The binder covered a largely helical, mostly nonpolar surface, edged with glutamates, on an HTH araC/xylS-type domain-containing protein from Acidobacteriaceae. All structures and binding outcomes described here came from computation, and none was tested experimentally.

Target sequence: MGIRPKLFARIARFEAALEHKVRFSLRPWSEVAHEFGYYDQMHMVHDFADFTGVTPSETLNQLEAVYVEQIKSLREQKPASTAEDPVRLVF

Starting sequence of the 72-residue minibinder: MSKKFISPIMIRVAARIAVGLKRKILGEDDDDEDEEKAVDKATKLALKNLDKYKPKSFMSLVRMILRLILSQ

Folding the sequences together gives this model.
Amino acid sequence: MGIRPKLFARIARFEAALEHKVRFSLRPWSEVAHEFGYYDQMHMVHDFADFTGVTPSETLNQLEAVYVEQIKSLREQKPASTAEDPVRLVF
Amino acid sequence: MSKKFISPIMIRVAARIAVGLKRKILGEDDDDEDEEKAVDKATKLALKNLDKYKPKSFMSLVRMILRLILSQ
Repeated sequence: MGIRPKLFARIARFEAALEHKVRFSLRPWSEVAHEFGYYDQMHMVHDFADFTGVTPSETLNQLEAVYVEQIKSLREQKPASTAEDPVRLVF
Repeated sequence: MSKKFISPIMIRVAARIAVGLKRKILGEDDDDEDEEKAVDKATKLALKNLDKYKPKSFMSLVRMILRLILSQ
């Protein structure tokens, strides 16, 4: 147990906002903040700082870097078959 | 000092993100039932490895989990 209901709700909101932004990367952070019940964008920025240690935009930048790292690693394990456009996450 | 980044709930959040990244990397189709099973397995795998890797940030946790589930 040990988690307060308000902290649990903050974490659930954070998860939903992050997942949504990952899926719909073109939506502005201001729209995401309002959709998921943040008072404003700065309120969401403070939650991201608490949970990820960085801003919302930097969180996405770091997730993209993790994705690119793994794609690059997989390509080095399997030499190219044909030239294809790389699949890129829109963050 | 604070363990905000490594609470059980945050570990499951990191696991869900890592599972999503794995599916995009491998081009896998999703359904909700298979996703929840994958998240459960990834969460358990993360919990077993926290003491060994001791991630110090949310991103380190995501990266650890992603590497673990890809190497499975």

In the starting model, the binder's first helix ran from target Ile3 and Phe8, past Phe14 and Leu18, to Tyr67 and Ile71. Its third helix lay against Thr52 and the target helix bearing Gln62 to Gln70. Each mutant was built on and compared with the template, meaning the best design up to that point. Changes always refer to binder residues.

The I25W mutant was expected to bind more weakly than the template. Ile25, in the first helix, had rested against target Tyr67, Gln70 and Ile71, and the mutant could not be placed on the target reliably. The much larger indole may have been a poor fit for this space.

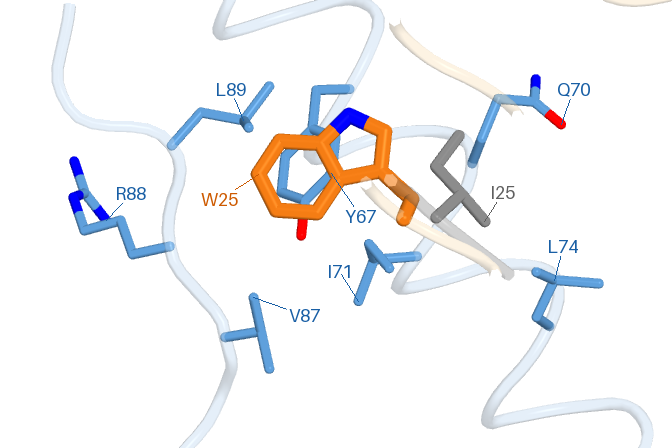
I25W, overlaid on the template's pose near target Tyr67, Gln70 and Ile71, with the old side chain gray, the new one orange and target residues blue. Each close-up shows one of several predicted models, with close polar atoms joined by dashes; a bond that most other predictions lack is treated as absent in the text.

Introducing K24E/F58M sharply lowered the predicted affinity. Lys24 had lain against target Leu89, and Phe58, in the third helix, against Leu18 and Thr52. The mutant had no dependable binding mode, and the effects of reversing a charge and removing a ring could not be separated here.

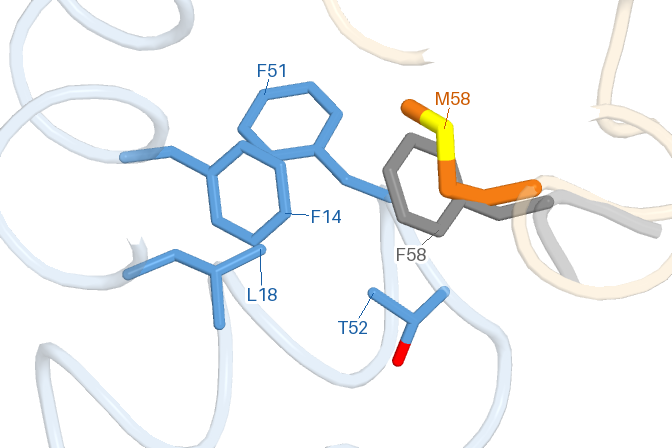
F58M, overlaid on the template's pose near target Leu18 and Thr52.

F5D/V13L also greatly weakened predicted binding. Phe5, in the N-terminal loop, had touched target Phe51, while Val13 in the first helix had met Phe14 and Glu15. The mutant's position was uncertain. Replacing an aromatic contact with a carboxylate could have been costly, as could lengthening residue 13.

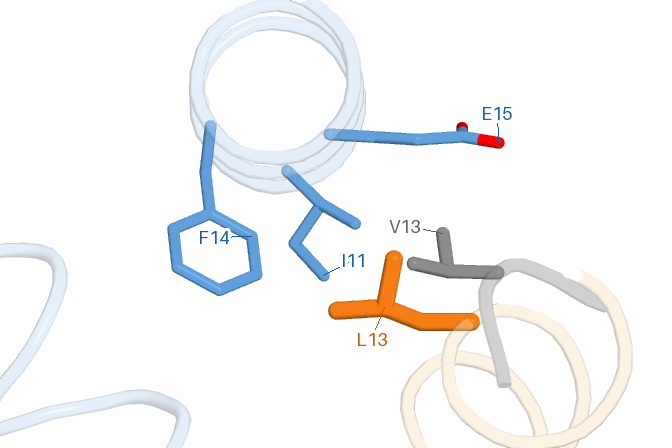
V13L beside target Ile11, Phe14 and Glu15.

F58M on its own was strongly detrimental to modelled binding. No trustworthy complex emerged once the ring against target Leu18 and Thr52 was gone. Because methionine is also hydrophobic, the result suggested that phenylalanine's flat, rigid shape mattered. This change could have sufficed to explain the loss with K24E/F58M.

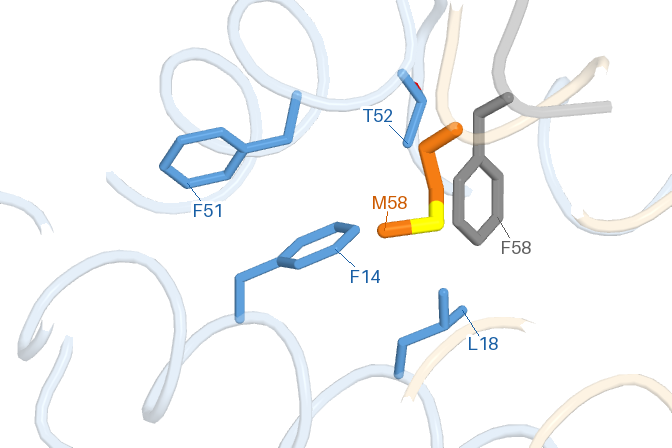
F58M among target Phe14, Leu18, Phe51 and Thr52.

The V13I/A38L mutant was predicted to bind less tightly than the template, and its placement was unresolved. Ala38, in the second helix, had made no stable target contact. As with leucine earlier, a larger residue 13 might have crowded target Phe14 and Glu15, but neither replacement was tested alone, and Leu38 could have disturbed the binder's own packing.

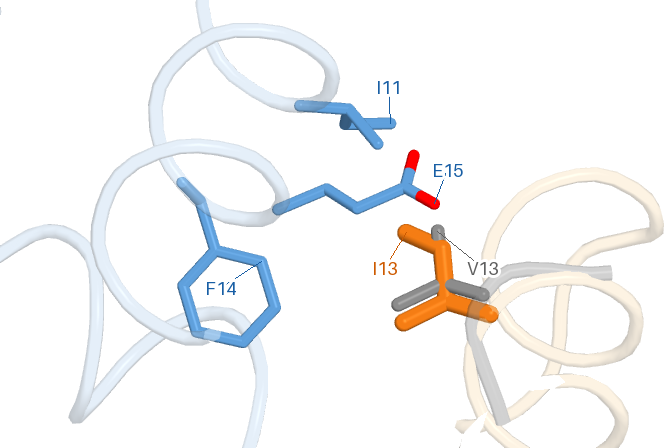
V13I next to target Ile11, Phe14 and Glu15.

Introducing L26W/R67Y cut the computed affinity substantially and left no well-defined complex. Leu26, in the first helix, had not engaged the target consistently, whereas Arg67 in the third had formed a salt bridge with target Glu69. Tyrosine could not supply that charge, although the added bulk at either position might equally have been responsible.

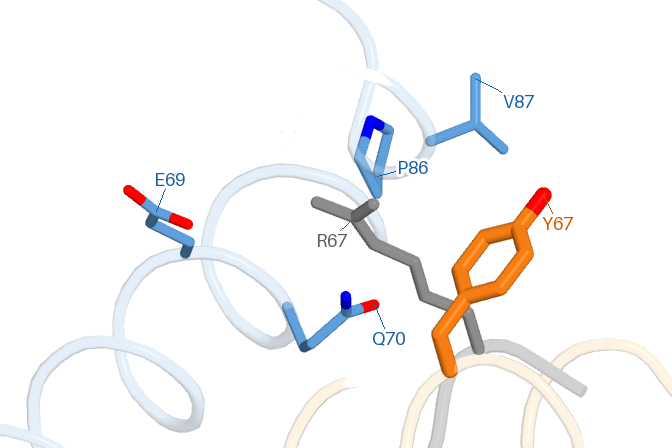
R67Y near target Glu69 and Gln70.

L26F/L70K markedly weakened the predicted affinity, again without a reliable placement. Leu70, near the end of the third helix, had leaned on target Gln70. A flexible, charged lysine may have made this contact less well, but the contribution of Phe26 was unknown.

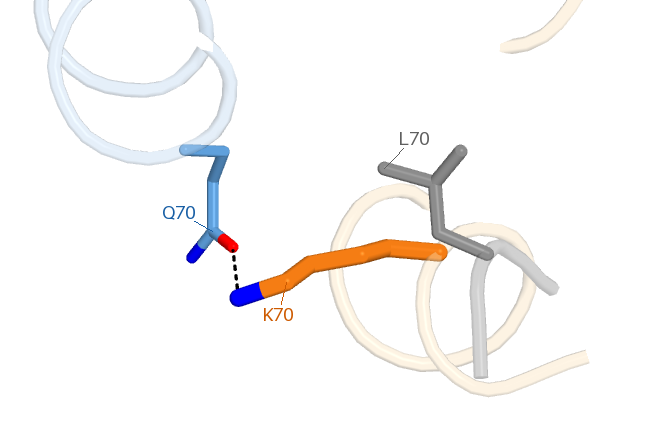
L70K facing target Gln70.

For predicted binding, K4R/R67Y was detrimental. Lys4, in the N-terminal loop, had only grazed target Asp50, and arginine preserved its charge, while Tyr67 again removed the binder's charged partner for target Glu69. Both mutants carrying R67Y lacked a credible complex, which cast suspicion on the tyrosine without isolating it.

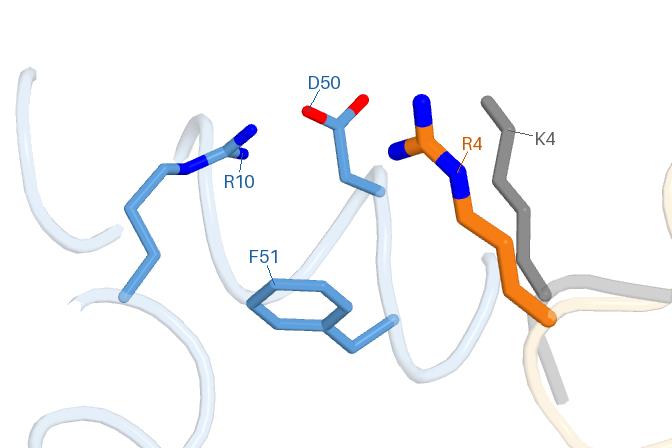
K4R near target Arg10, Asp50 and Phe51.

The K24D/I25V mutant was expected to bind far more weakly than the template, and it could not be positioned with confidence. Aspartate replaced the long, positive side chain that had reached target Leu89, and valine offered less surface to Tyr67, Gln70 and Ile71. With the earlier mutants, this hinted that position 24 disfavored acids and that position 25 was sensitive to size, though the two effects were confounded.

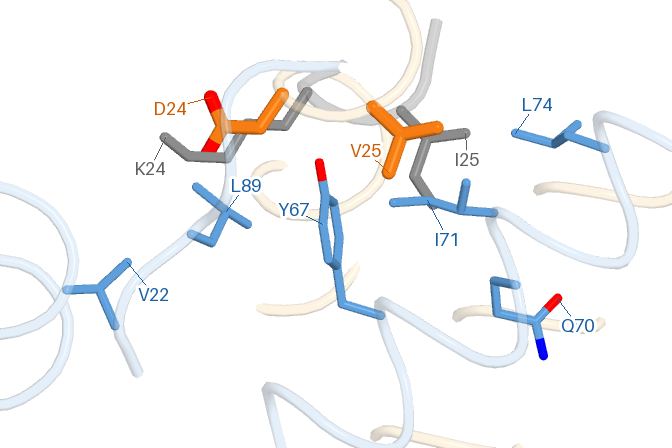
I25V and K24D near target Tyr67, Gln70, Ile71 and Leu89.

Introducing L26V/F58S caused a large drop in predicted affinity and left the binding mode undetermined. Small, polar serine could hardly have covered target Leu18 and Thr52 as Phe58 had. That reading agreed with F58M, although a cost from Val26 could not be excluded.

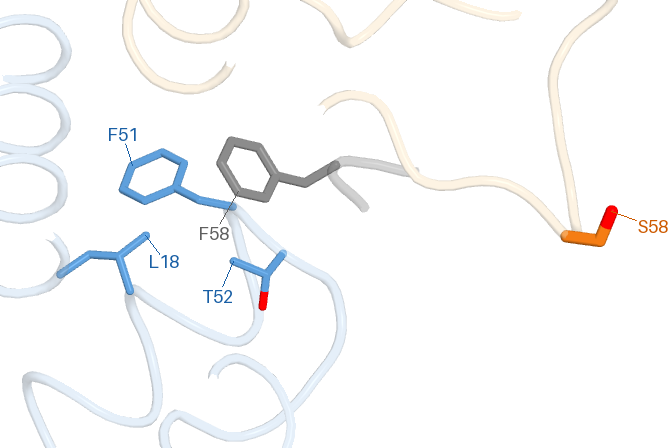
F58S, overlaid on the template's pose near target Leu18, Phe51 and Thr52.

I17Q greatly improved the predicted affinity. Ile17, midway along the first helix, had packed against target Leu18 and Leu63. Glutamine kept those contacts and added a hydrogen bond to Glu19, so it probably suited this boundary between nonpolar and acidic surface, with its methylenes on the leucines and its amide toward the carboxylate. Elsewhere, binder Lys4 settled against target Leu7 and Phe51, close to the like-charged Arg10, and binder Phe58 lost touch with Leu18. This mutant became the template.

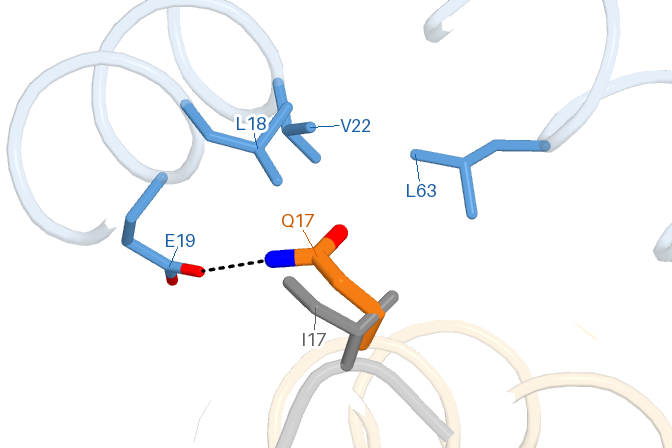
I17Q among target Leu18, Glu19, Val22 and Leu63.

M10L/K24R was beneficial for modelled binding. In the first helix, Leu10 touched target Ile11, Phe14 and Phe51, as Met10 had. Lys24 had by now formed a salt bridge with target Glu64 and lain against Tyr67, and Arg24 did the same. Binder Lys4 moved away from target Leu7, Arg10 and Asp50, giving up a repulsion but also a salt bridge. The contacts did not clearly explain the gain, though a less flexible leucine or arginine's broad guanidinium group may have helped. Both changes were carried forward.

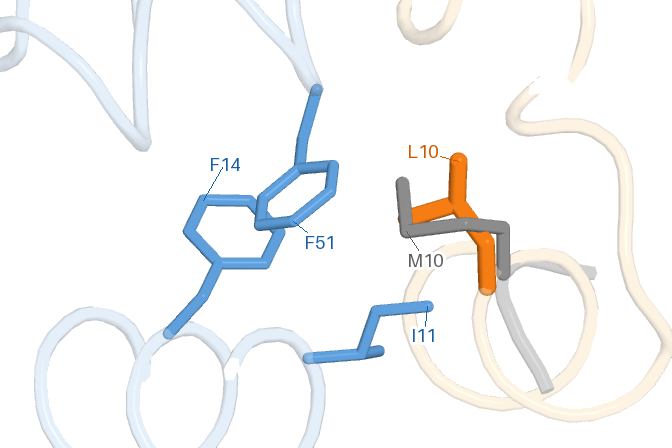
M10L against target Ile11, Phe14 and Phe51.

The I9E/M59V mutant was predicted to bind more tightly than the template. Ile9, early in the first helix, had contacted target Phe8 and Ile11, and Glu9 kept these and also reached Ile3, presumably using its aliphatic stem. Val59, in the third helix, retained methionine's contacts with target Gln62 and Leu63. Binder Phe58 regained Leu18, Arg63 packed against Glu69, and Arg67 recovered its salt bridge with that glutamate. The third helix may therefore have sat more snugly, but neither change could be credited alone. Both entered the template.

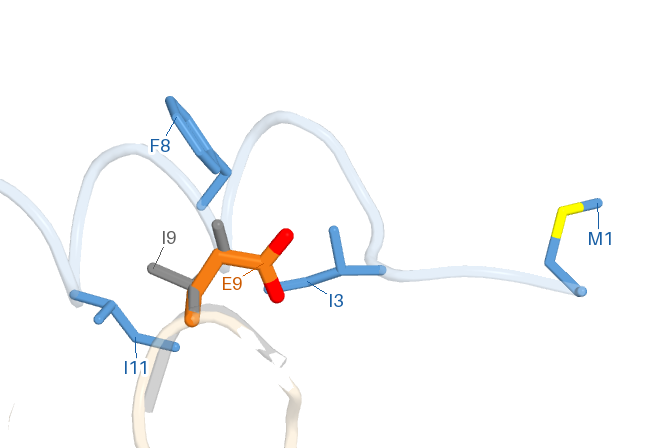
I9E near target Ile3, Phe8 and Ile11.

Introducing R67N left the predicted affinity about the same. Asparagine gave up the salt bridge with target Glu69 and only brushed Gln70, while packing of binder Leu21 on target Tyr67 and of binder Arg63 on Glu69 also lapsed. The bridge thus appeared dispensable in this template, so lost charge alone was a doubtful explanation for the R67Y mutants. Arg67 was retained.

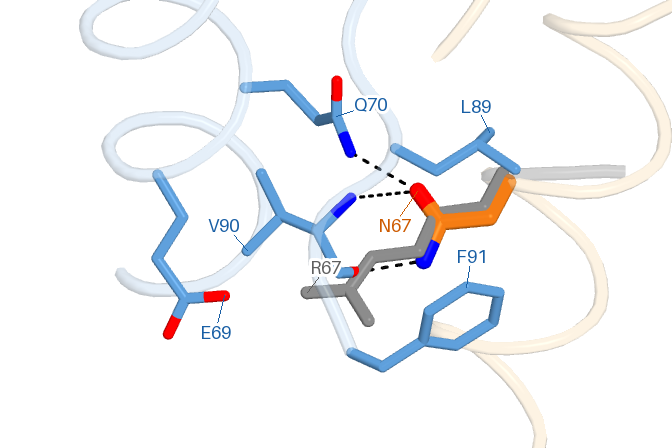
R67N near target Glu69 and Gln70.

L50I left computed binding essentially as it was. Neither side chain at this second-helix position held a contact with the target, and a new contact between binder Phe5 and target Leu7 brought no evident benefit. The template was unchanged.

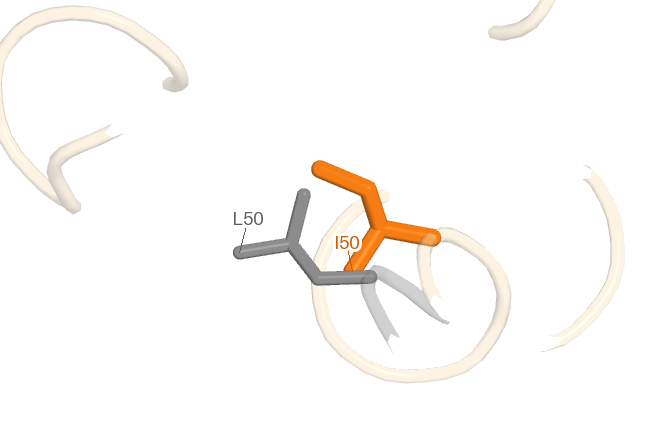
L50I, with no target residue close enough to be drawn.

For predicted binding, D31T was neutral. This loop position made no lasting target contact as either aspartate or threonine, which probably explained why its charge mattered little. Binder Phe5 again touched target Leu7, and the change was not adopted.

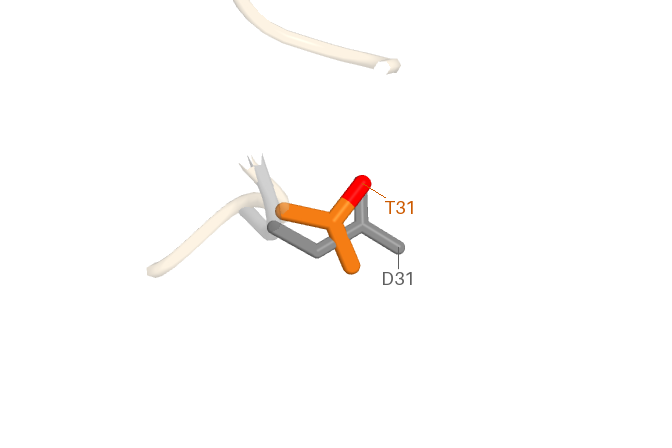
D31T, with no target residue near enough to appear.

The best design overall carried I9E/M10L/Q17 in the first helix, the glutamine coming from I17Q, together with K24R and M59V. Its interface was modelled with confidence, and it was predicted to bind far better than the starting design.

Final sequence: MSKKFISPELIRVAARQAVGLKRRILGEDDDDEDEEKAVDKATKLALKNLDKYKPKSFVSLVRMILRLILSQ

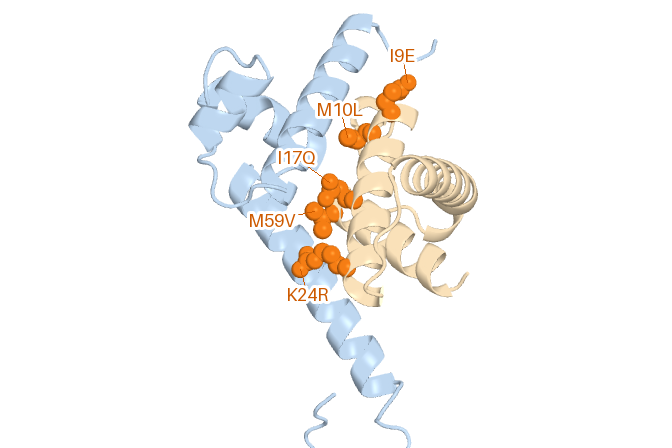
The final complex, with the target pale blue, the binder pale orange and side chains that differ from the start shown as orange spheres.

Overall, the predictions favored close nonpolar packing by the first and third helices, with polar groups meeting the target's glutamates. The clearest preferences were for glutamine at binder position 17, spanning target Leu18, Leu63 and Glu19, for phenylalanine at 58, against Phe14, Leu18 and Thr52, and for isoleucine at 25, against Tyr67, Gln70 and Ile71. Paired changes gave less direct support to Glu9 beside target Phe8, Leu10 against Ile11, Phe14 and Phe51, a small Val13, Val59 against Gln62 and Leu63, and a long cation at 24 facing Glu64. Binder Arg16 and Arg63 paired with target Glu15 and Glu69, and Leu21, Val62, Leu66 and Leu70 extended the packing, although none of these was varied alone. The single changes at 31, 50 and 67 made little difference. The predictions argued against losing the ring at 58 or placing tryptophan at 25 and, more tentatively, against acids at 5 or 24, larger residues at 13, replacement of Leu26, tyrosine at 67 and lysine at 70.